User: The target is the nucleoside diphosphate kinase regulator from Aurantimonadaceae.

Target sequence: MSQNPANRLPKITVTEPDFESLSRIANASLDAFPDVAEELLRELDRARVVAERSAKPDVVRMNSVVSYRLDDGSERRVVLVYPAAADISQSRVSIMTPIGTALIGLKEGQSITWTNRTGKRQQLTVLAVQPPAADLS

Starting minibinder: SSEILRLIRKIARVDPLAGMYYYDWYAEIIVGSSDEEEDMRILLREVRRKLRELERRKRRRRQ

Predicted starting complex, target first:
Amino acid sequence: MSQNPANRLPKITVTEPDFESLSRIANASLDAFPDVAEELLRELDRARVVAERSAKPDVVRMNSVVSYRLDDGSERRVVLVYPAAADISQSRVSIMTPIGTALIGLKEGQSITWTNRTGKRQQLTVLAVQPPAADLS
Amino acid sequence: SSEILRLIRKIARVDPLAGMYYYDWYAEIIVGSSDEEEDMRILLREVRRKLRELERRKRRRRQ
């Protein structure tokens, strides 16, 4: 059963460094997290790849800070990270989770659904995206 | 809660991949569940089941 096919018609846009890193981690994760890894690889296979300086600030990419609203009206704020940097106590959520894979490439105002680990359909709407802070030099 | 994370860490010491699996599940509940309390109860039950399984395997190897 495919996740969120109706909500992901446009290609996601990823930077060249993120494309390489995401491809590497998704391939390395096929044994441990096959459903998430396969979904991420599918999105990467059709993705638009751009130079890092061409990344748009309102689109979720790796290390973006994402604010979103859930079905119950509650709001959350997370940083989308690679697995080694995951730490839920700091709201750092791994790309190699169902919600993390659902978030990559979304734009402010966009909604998406995914199936969580208990089999429940969950929906979120992106309220705000802040780009990675790496450009503060 | 802190008990769930403590139990997940115990799993991770014996079976790191299983530990990652349950930690990711915990994280998904925190960031994406509309019924966090119920989903945490489900997770706690599964984590306890996994720990009992690991203890049975350990005990059989000693005998």
């Amino acid at each position: 059963m495919s996740q969120n096919p109706a909500n992901r018609l446009p290609k996601i846009t990823v930077t060249e460094p993120d494309f390489e890193s995401l491809s590497r981690i998704a391939n390395a994760s096929l044994d441990a997290f096959p459903d998430v890894a396969e979904e991420l690889l599918r999105e990467l296979d059709r993705a638009r790849v751009v130079a890092e300086r061409s990344a748009k600030p309102d689109v979720v990419r790796m290390n973006s800070v994402v604010s979103y609203r859930l079905d119950d009206g509650s709001e959350r704020r997370v940083v989308l990270v690679y697995p080694a940097a995951a730490d839920i106590s700091q709201s750092r959520v791994s790309i190699m989770t169902p919600i993390g894979t659902a978030l990559i490439g979304l734009k402010e105002g966009q909604s998406i659904t995914w199936t969580n680990r208990t089999g429940k359909r969950q929906q979120l709407t992106v309220l705000a995206v802040q780009p990675p802070a790496a450009d503060l030099s | 809660s802190s008990e769930i994370l403590r139990l997940i860490r115990k799993i991770a010491r014996v079976d790191p991949l299983a530990g990652m699996y349950y930690y990711d599940w915990y994280a998904e509940i925190i960031v994406g569940s509309s019924d966090e309390e119920e989903d945490m109860r489900i997770l706690l039950r599964e984590v306890r089941r996994k720990l009992r399984e690991l203890e049975r395997r350990k005990r059989r190897r000693r005998q």

Advisor: Every structure and binding outcome discussed here is a computational prediction, not a measurement.

User: What does I30V/V31M do to the binder?

Advisor: This mutant is a poorer predicted binder, so the starting design stays. In the binder's second helix, Ile30 originally packs against target Ile88 and makes a backbone hydrogen bond to Arg76. Binder Val31 makes one to target Tyr68 and nestles among Val78, Val93 and Ile99. The mutant has no reliable bound model, leaving the responsible edit unclear.

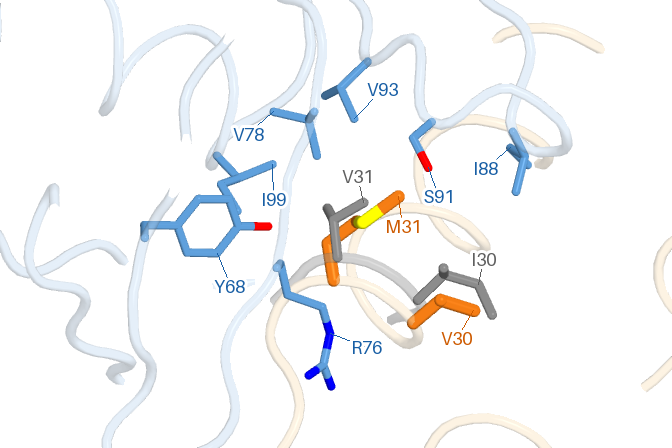
I30V and V31M near target Tyr68, Val78 and Ile88, with old side chains gray, new ones orange and target residues blue. Dashes in these pictures mark polar contacts in a single prediction; the text goes by what most predictions agree on, which may be fewer bonds.

User: What about E28D/V31M/S34T?

Advisor: It is expected to enhance affinity greatly and becomes the best design so far. Binder Asp28 gives up the glutamate's contacts with target Trp114, Asn116 and Arg117, keeps Pro98, and now packs on Ile99 and hydrogen-bonds to its backbone. Binder Met31 trades target Ile99 for Ile88 and Ser91, while Thr34, in the binder's loop, adds target Leu70. A shorter acid and extra nonpolar surface may fit better, though no edit can be credited alone.

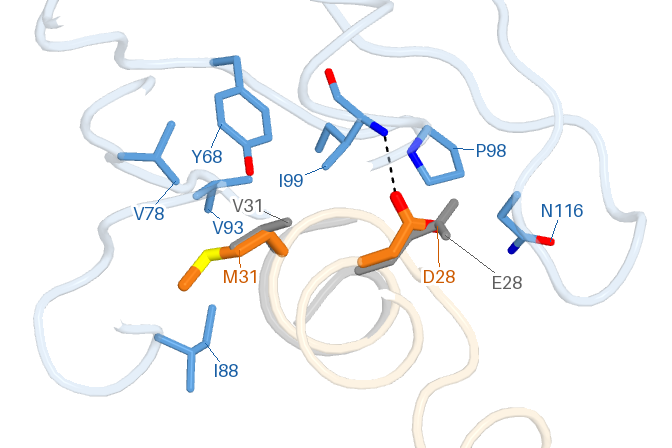
V31M and E28D with target Val78, Ile88, Pro98 and Ile99.

User: With those edits carried forward, how does A27M/D28E fare?

Advisor: It is a much poorer predicted binder and is dropped. No dependable pose emerges. Methionine may be too large where binder Ala27 meets target Ile88, and glutamate may lose Asp28's hydrogen bond to the target backbone. Glutamate did bind in the starting model, so it is not excluded in itself.

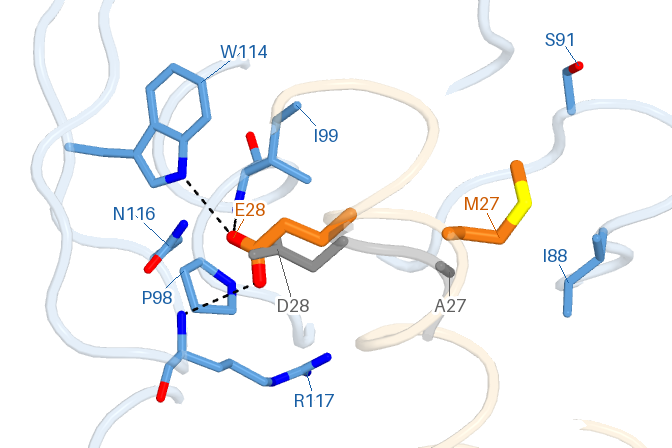
D28E and A27M near target Ile88, Pro98 and Ile99.

User: And D24N?

Advisor: This is a better predicted binder and is now the best design so far. Binder Asp24, in the second helix, only rests against target Thr97. Asn24 keeps that contact and adds a hydrogen bond to the backbone of target Met96. The amide can donate a hydrogen bond where a carboxylate cannot, which probably outweighs binder Asp39's lost packing on target Lys120.

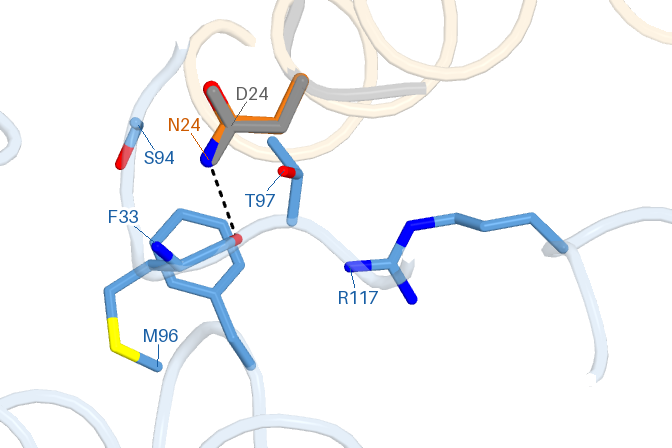
D24N beside target Met96 and Thr97.

User: What happens with L17N/I29V?

Advisor: Predicted affinity is essentially unchanged, and neither edit is kept. Binder Leu17 only grazes target Ala32 and Phe33, whereas Asn17 settles against Ala32. Binder position 29 has no consistent target contact with either side chain. Elsewhere, binder Thr34 loses its backbone hydrogen bond to target Gln122, perhaps offsetting any gain.

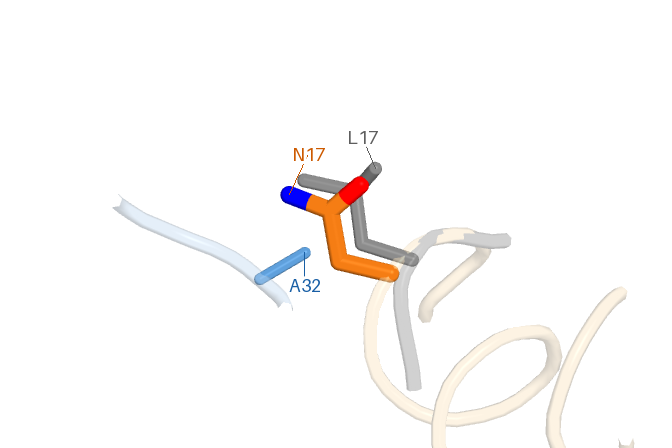
L17N next to target Ala32.

User: How about Y23K/D28Q/M31K?

Advisor: These edits are expected to reduce affinity sharply and are discarded. The complex cannot be modelled with confidence. They replace binder Tyr23, which packs on target Ile88 and hydrogen-bonds to its backbone, along with Asp28 and Met31. Lysine at 31 would bring a charge beside target Val78 and Val93, one plausible cost among several.

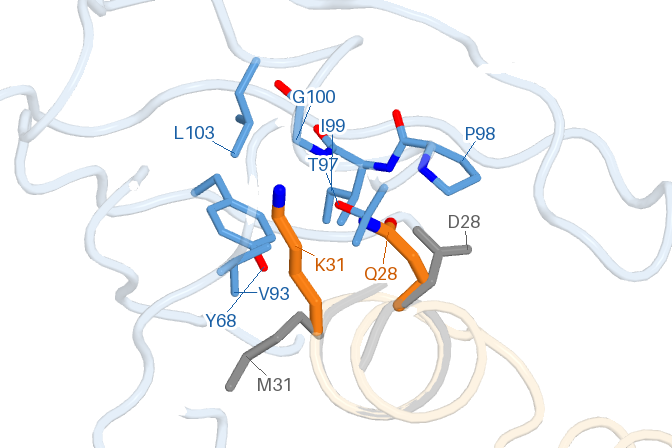
M31K and D28Q laid onto the earlier design's pose, near target Tyr68, Val93 and Ile99.

User: What does L17N/V47A give?

Advisor: It gives a better predicted binder, which takes over as the best design so far. Binder Asn17 again packs against target Ala32, and binder Asp39 gains a hydrogen bond to target Asn116. Position 47, in the binder's third helix, makes no lasting target contact before or after. Since L17N brought no gain alongside I29V, V47A may help indirectly, but the contacts do not show how.

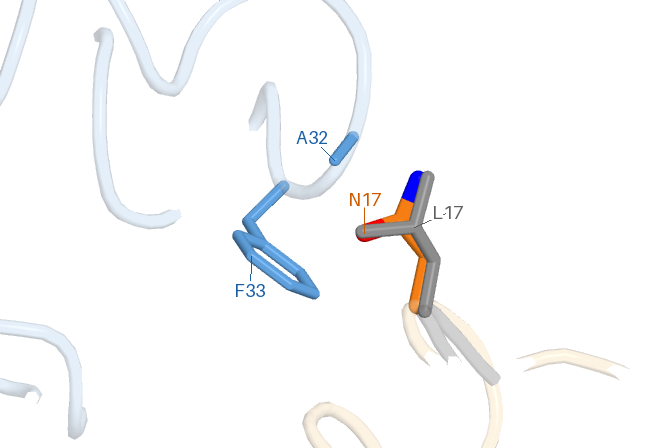
L17N with target Ala32 and Phe33.

User: What is the effect of M20F?

Advisor: The mutant is a far poorer predicted binder, so Met20 stays. Both side chains lie against target Phe33 from the binder's second helix, and binder Met31 even picks up target Ile99. The contacts do not explain the drop, though a rigid ring may adapt less readily than methionine.

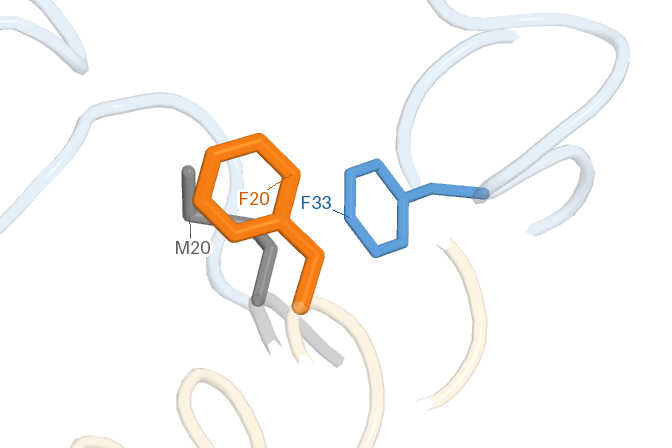
M20F beside target Phe33.

User: And D39E?

Advisor: A large reduction in affinity is expected, and the edit is not kept. From the binder's third helix, Asp39 hydrogen-bonds to target Asn116, packs on Thr118 and forms a salt bridge with Lys120. Glu39 retains the Asn116 and Thr118 contacts and adds a hydrogen bond to Thr118, but loses the salt bridge. The longer side chain apparently misplaces the charge.

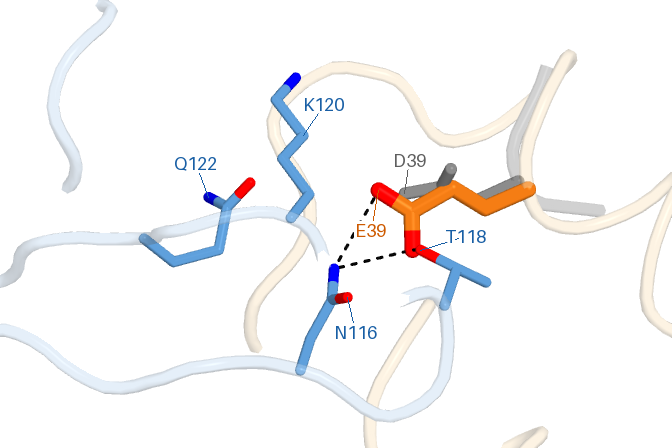
D39E among target Asn116, Thr118 and Lys120.

User: What about M31E/D39E?

Advisor: This is a much poorer predicted binder and is set aside. It has no trustworthy pose. Swapping binder Met31 for glutamate would push a carboxylate toward target Val78, Ile88 and Val93, which is probably unfavorable. However, D39E alone already causes a large predicted loss, so the share due to M31E is unknown.

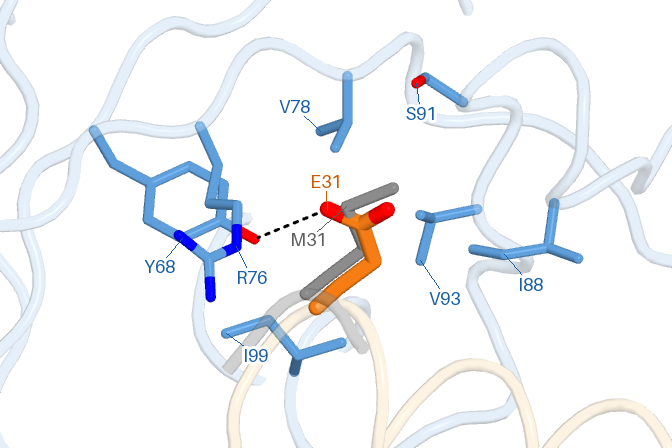
M31E near target Val78, Ile88 and Val93.

User: How does Y23A/W25H/T34Y do?

Advisor: It is expected to reduce affinity greatly, leaving the best design so far in place. No convincing complex is predicted. In the binder, alanine cannot reproduce Tyr23's side-chain hydrogen bond to target Ile88, and histidine offers target Arg117 less surface than Trp25. Tyrosine may also crowd binder Thr34's spot by target Leu70 and Asp72. Any of these could contribute.

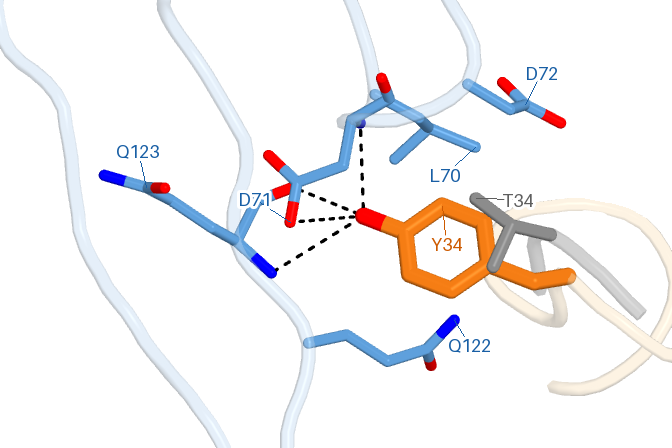
T34Y near target Leu70, Asp72 and Gln122.

User: And Y26I/A27G/M31T?

Advisor: That mutant is a far poorer predicted binder and is not carried forward. Binder Ile26 packs on target Ile88 as the tyrosine did, but Gly27 hardly reaches it. Binder Thr31 keeps target Tyr68 and Val93 and gains Ile99, yet loses Val78, Ile88 and Ser91. Binder Asp28 also loses its hydrogen bond to target Ile99. New polar contacts with target Arg76 and Arg117 evidently do not compensate for the thinner packing, and glycine may also loosen the helix.

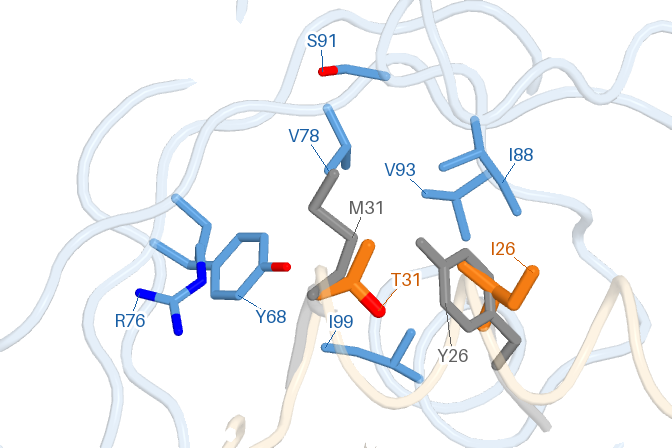
M31T and Y26I with target Val78, Ile88, Val93 and Ile99.

User: What does E38W do?

Advisor: It is expected to reduce affinity steeply, so Glu38 remains. This glutamate, in the binder's third helix, forms a salt bridge with target Lys120. A bulky, neutral tryptophan cannot replace that pairing, which may be why the mutant's placement on the target is uncertain.

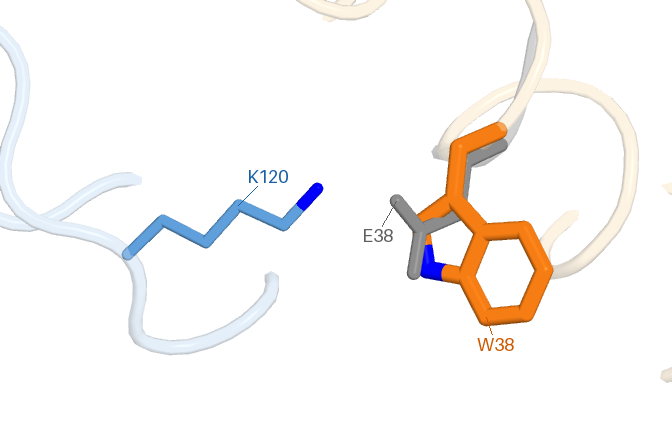
E38W near target Lys120.

User: What about S33D?

Advisor: It makes a much poorer predicted binder and is dropped. Ser33, in the binder's loop, only brushes target Leu70, Arg76 and Gln122, and the mutant lacks a credible pose. Such light contacts do not account for the loss. Aspartate might disturb the loop, despite the potential charge partner in Arg76.

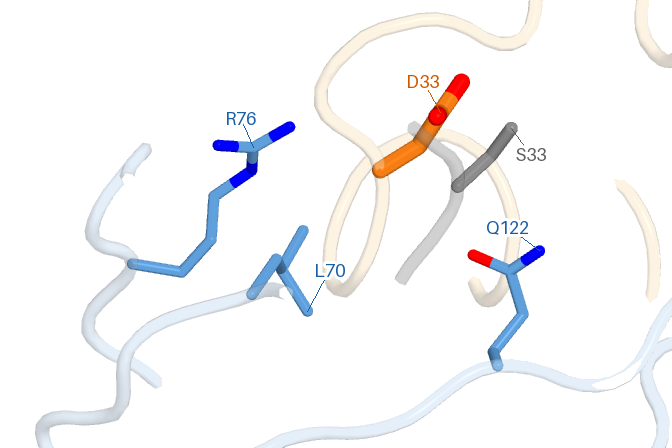
S33D laid onto the earlier design's pose, near target Leu70, Arg76 and Gln122.

User: How does Y23W/D39H compare?

Advisor: Affinity is expected to fall a long way, and both edits are left behind. The bound arrangement is unresolved. Tryptophan lacks the hydroxyl that binder Tyr23 can offer the backbone of target Ile88, and histidine removes binder Asp39's negative charge beside target Lys120. Their effects cannot be separated.

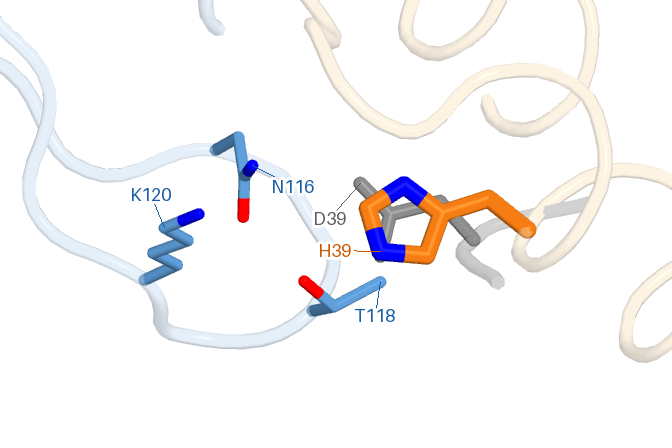
D39H near target Asn116, Thr118 and Lys120.

User: And Y26F/D28S/T34S?

Advisor: This is a far poorer predicted binder, so nothing is kept. With no reliable pose, the cause is uncertain. Each edit trims a binder side chain: Tyr26 against target Ile88, Asp28 against Pro98 and Ile99, and Thr34 against Leu70 and Asp72. Losing Asp28's hydrogen bond and Thr34's methyl group could both matter.

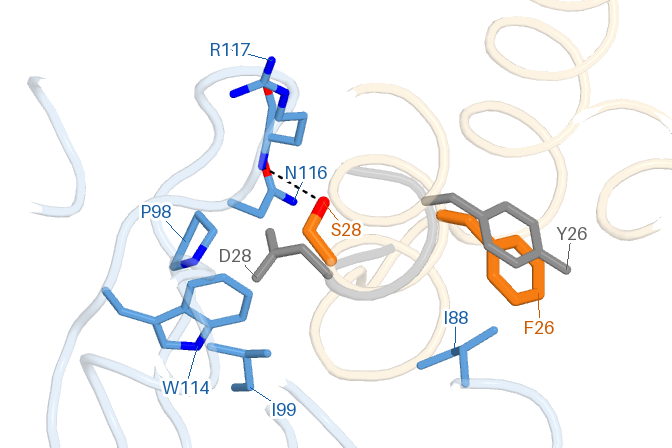
D28S and Y26F near target Ile88, Pro98 and Ile99.

User: Which design is best overall?

Advisor: The one carrying L17N/D24N/E28D/V31M/S34T/V47A. It is a far better predicted binder than the starting design, and its interface is modelled with confidence.

Final sequence: SSEILRLIRKIARVDPNAGMYYYNWYADIIMGSTDEEEDMRILLREARRKLRELERRKRRRRQ

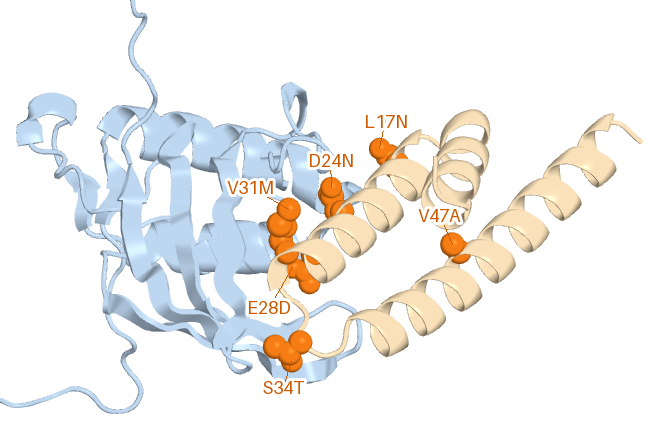
The final complex, with the target pale blue, the binder pale orange and side chains that differ from the start as orange spheres.

User: What does this target want from a binder?

Advisor: The predictions favor a helix that wraps target Ile88 with binder Tyr23, Tyr26, Ala27 and Ile30, and extends a long nonpolar side chain, Met31, toward target Val78 and Val93. They also favor short polar residues that hydrogen-bond to the target backbone: binder Asn24 to Met96, and binder Asp28 to Ile99. Of these positions, only 24 is tested in isolation.

Around that core, the preferred binder has flexible Met20 against target Phe33, Trp25 against target Arg117, and small Ser33 and Thr34 in the loop. Its acidic Asp35, Glu38 and Asp39 pair with target Lys120.

Single edits argue against phenylalanine at binder position 20, aspartate at 33, tryptophan at 38 and even the conservative glutamate at 39. Less directly, the combined edits suggest avoiding charged or small polar residues at 31, replacing Tyr23, or moving away from alanine at 27 and aspartate at 28.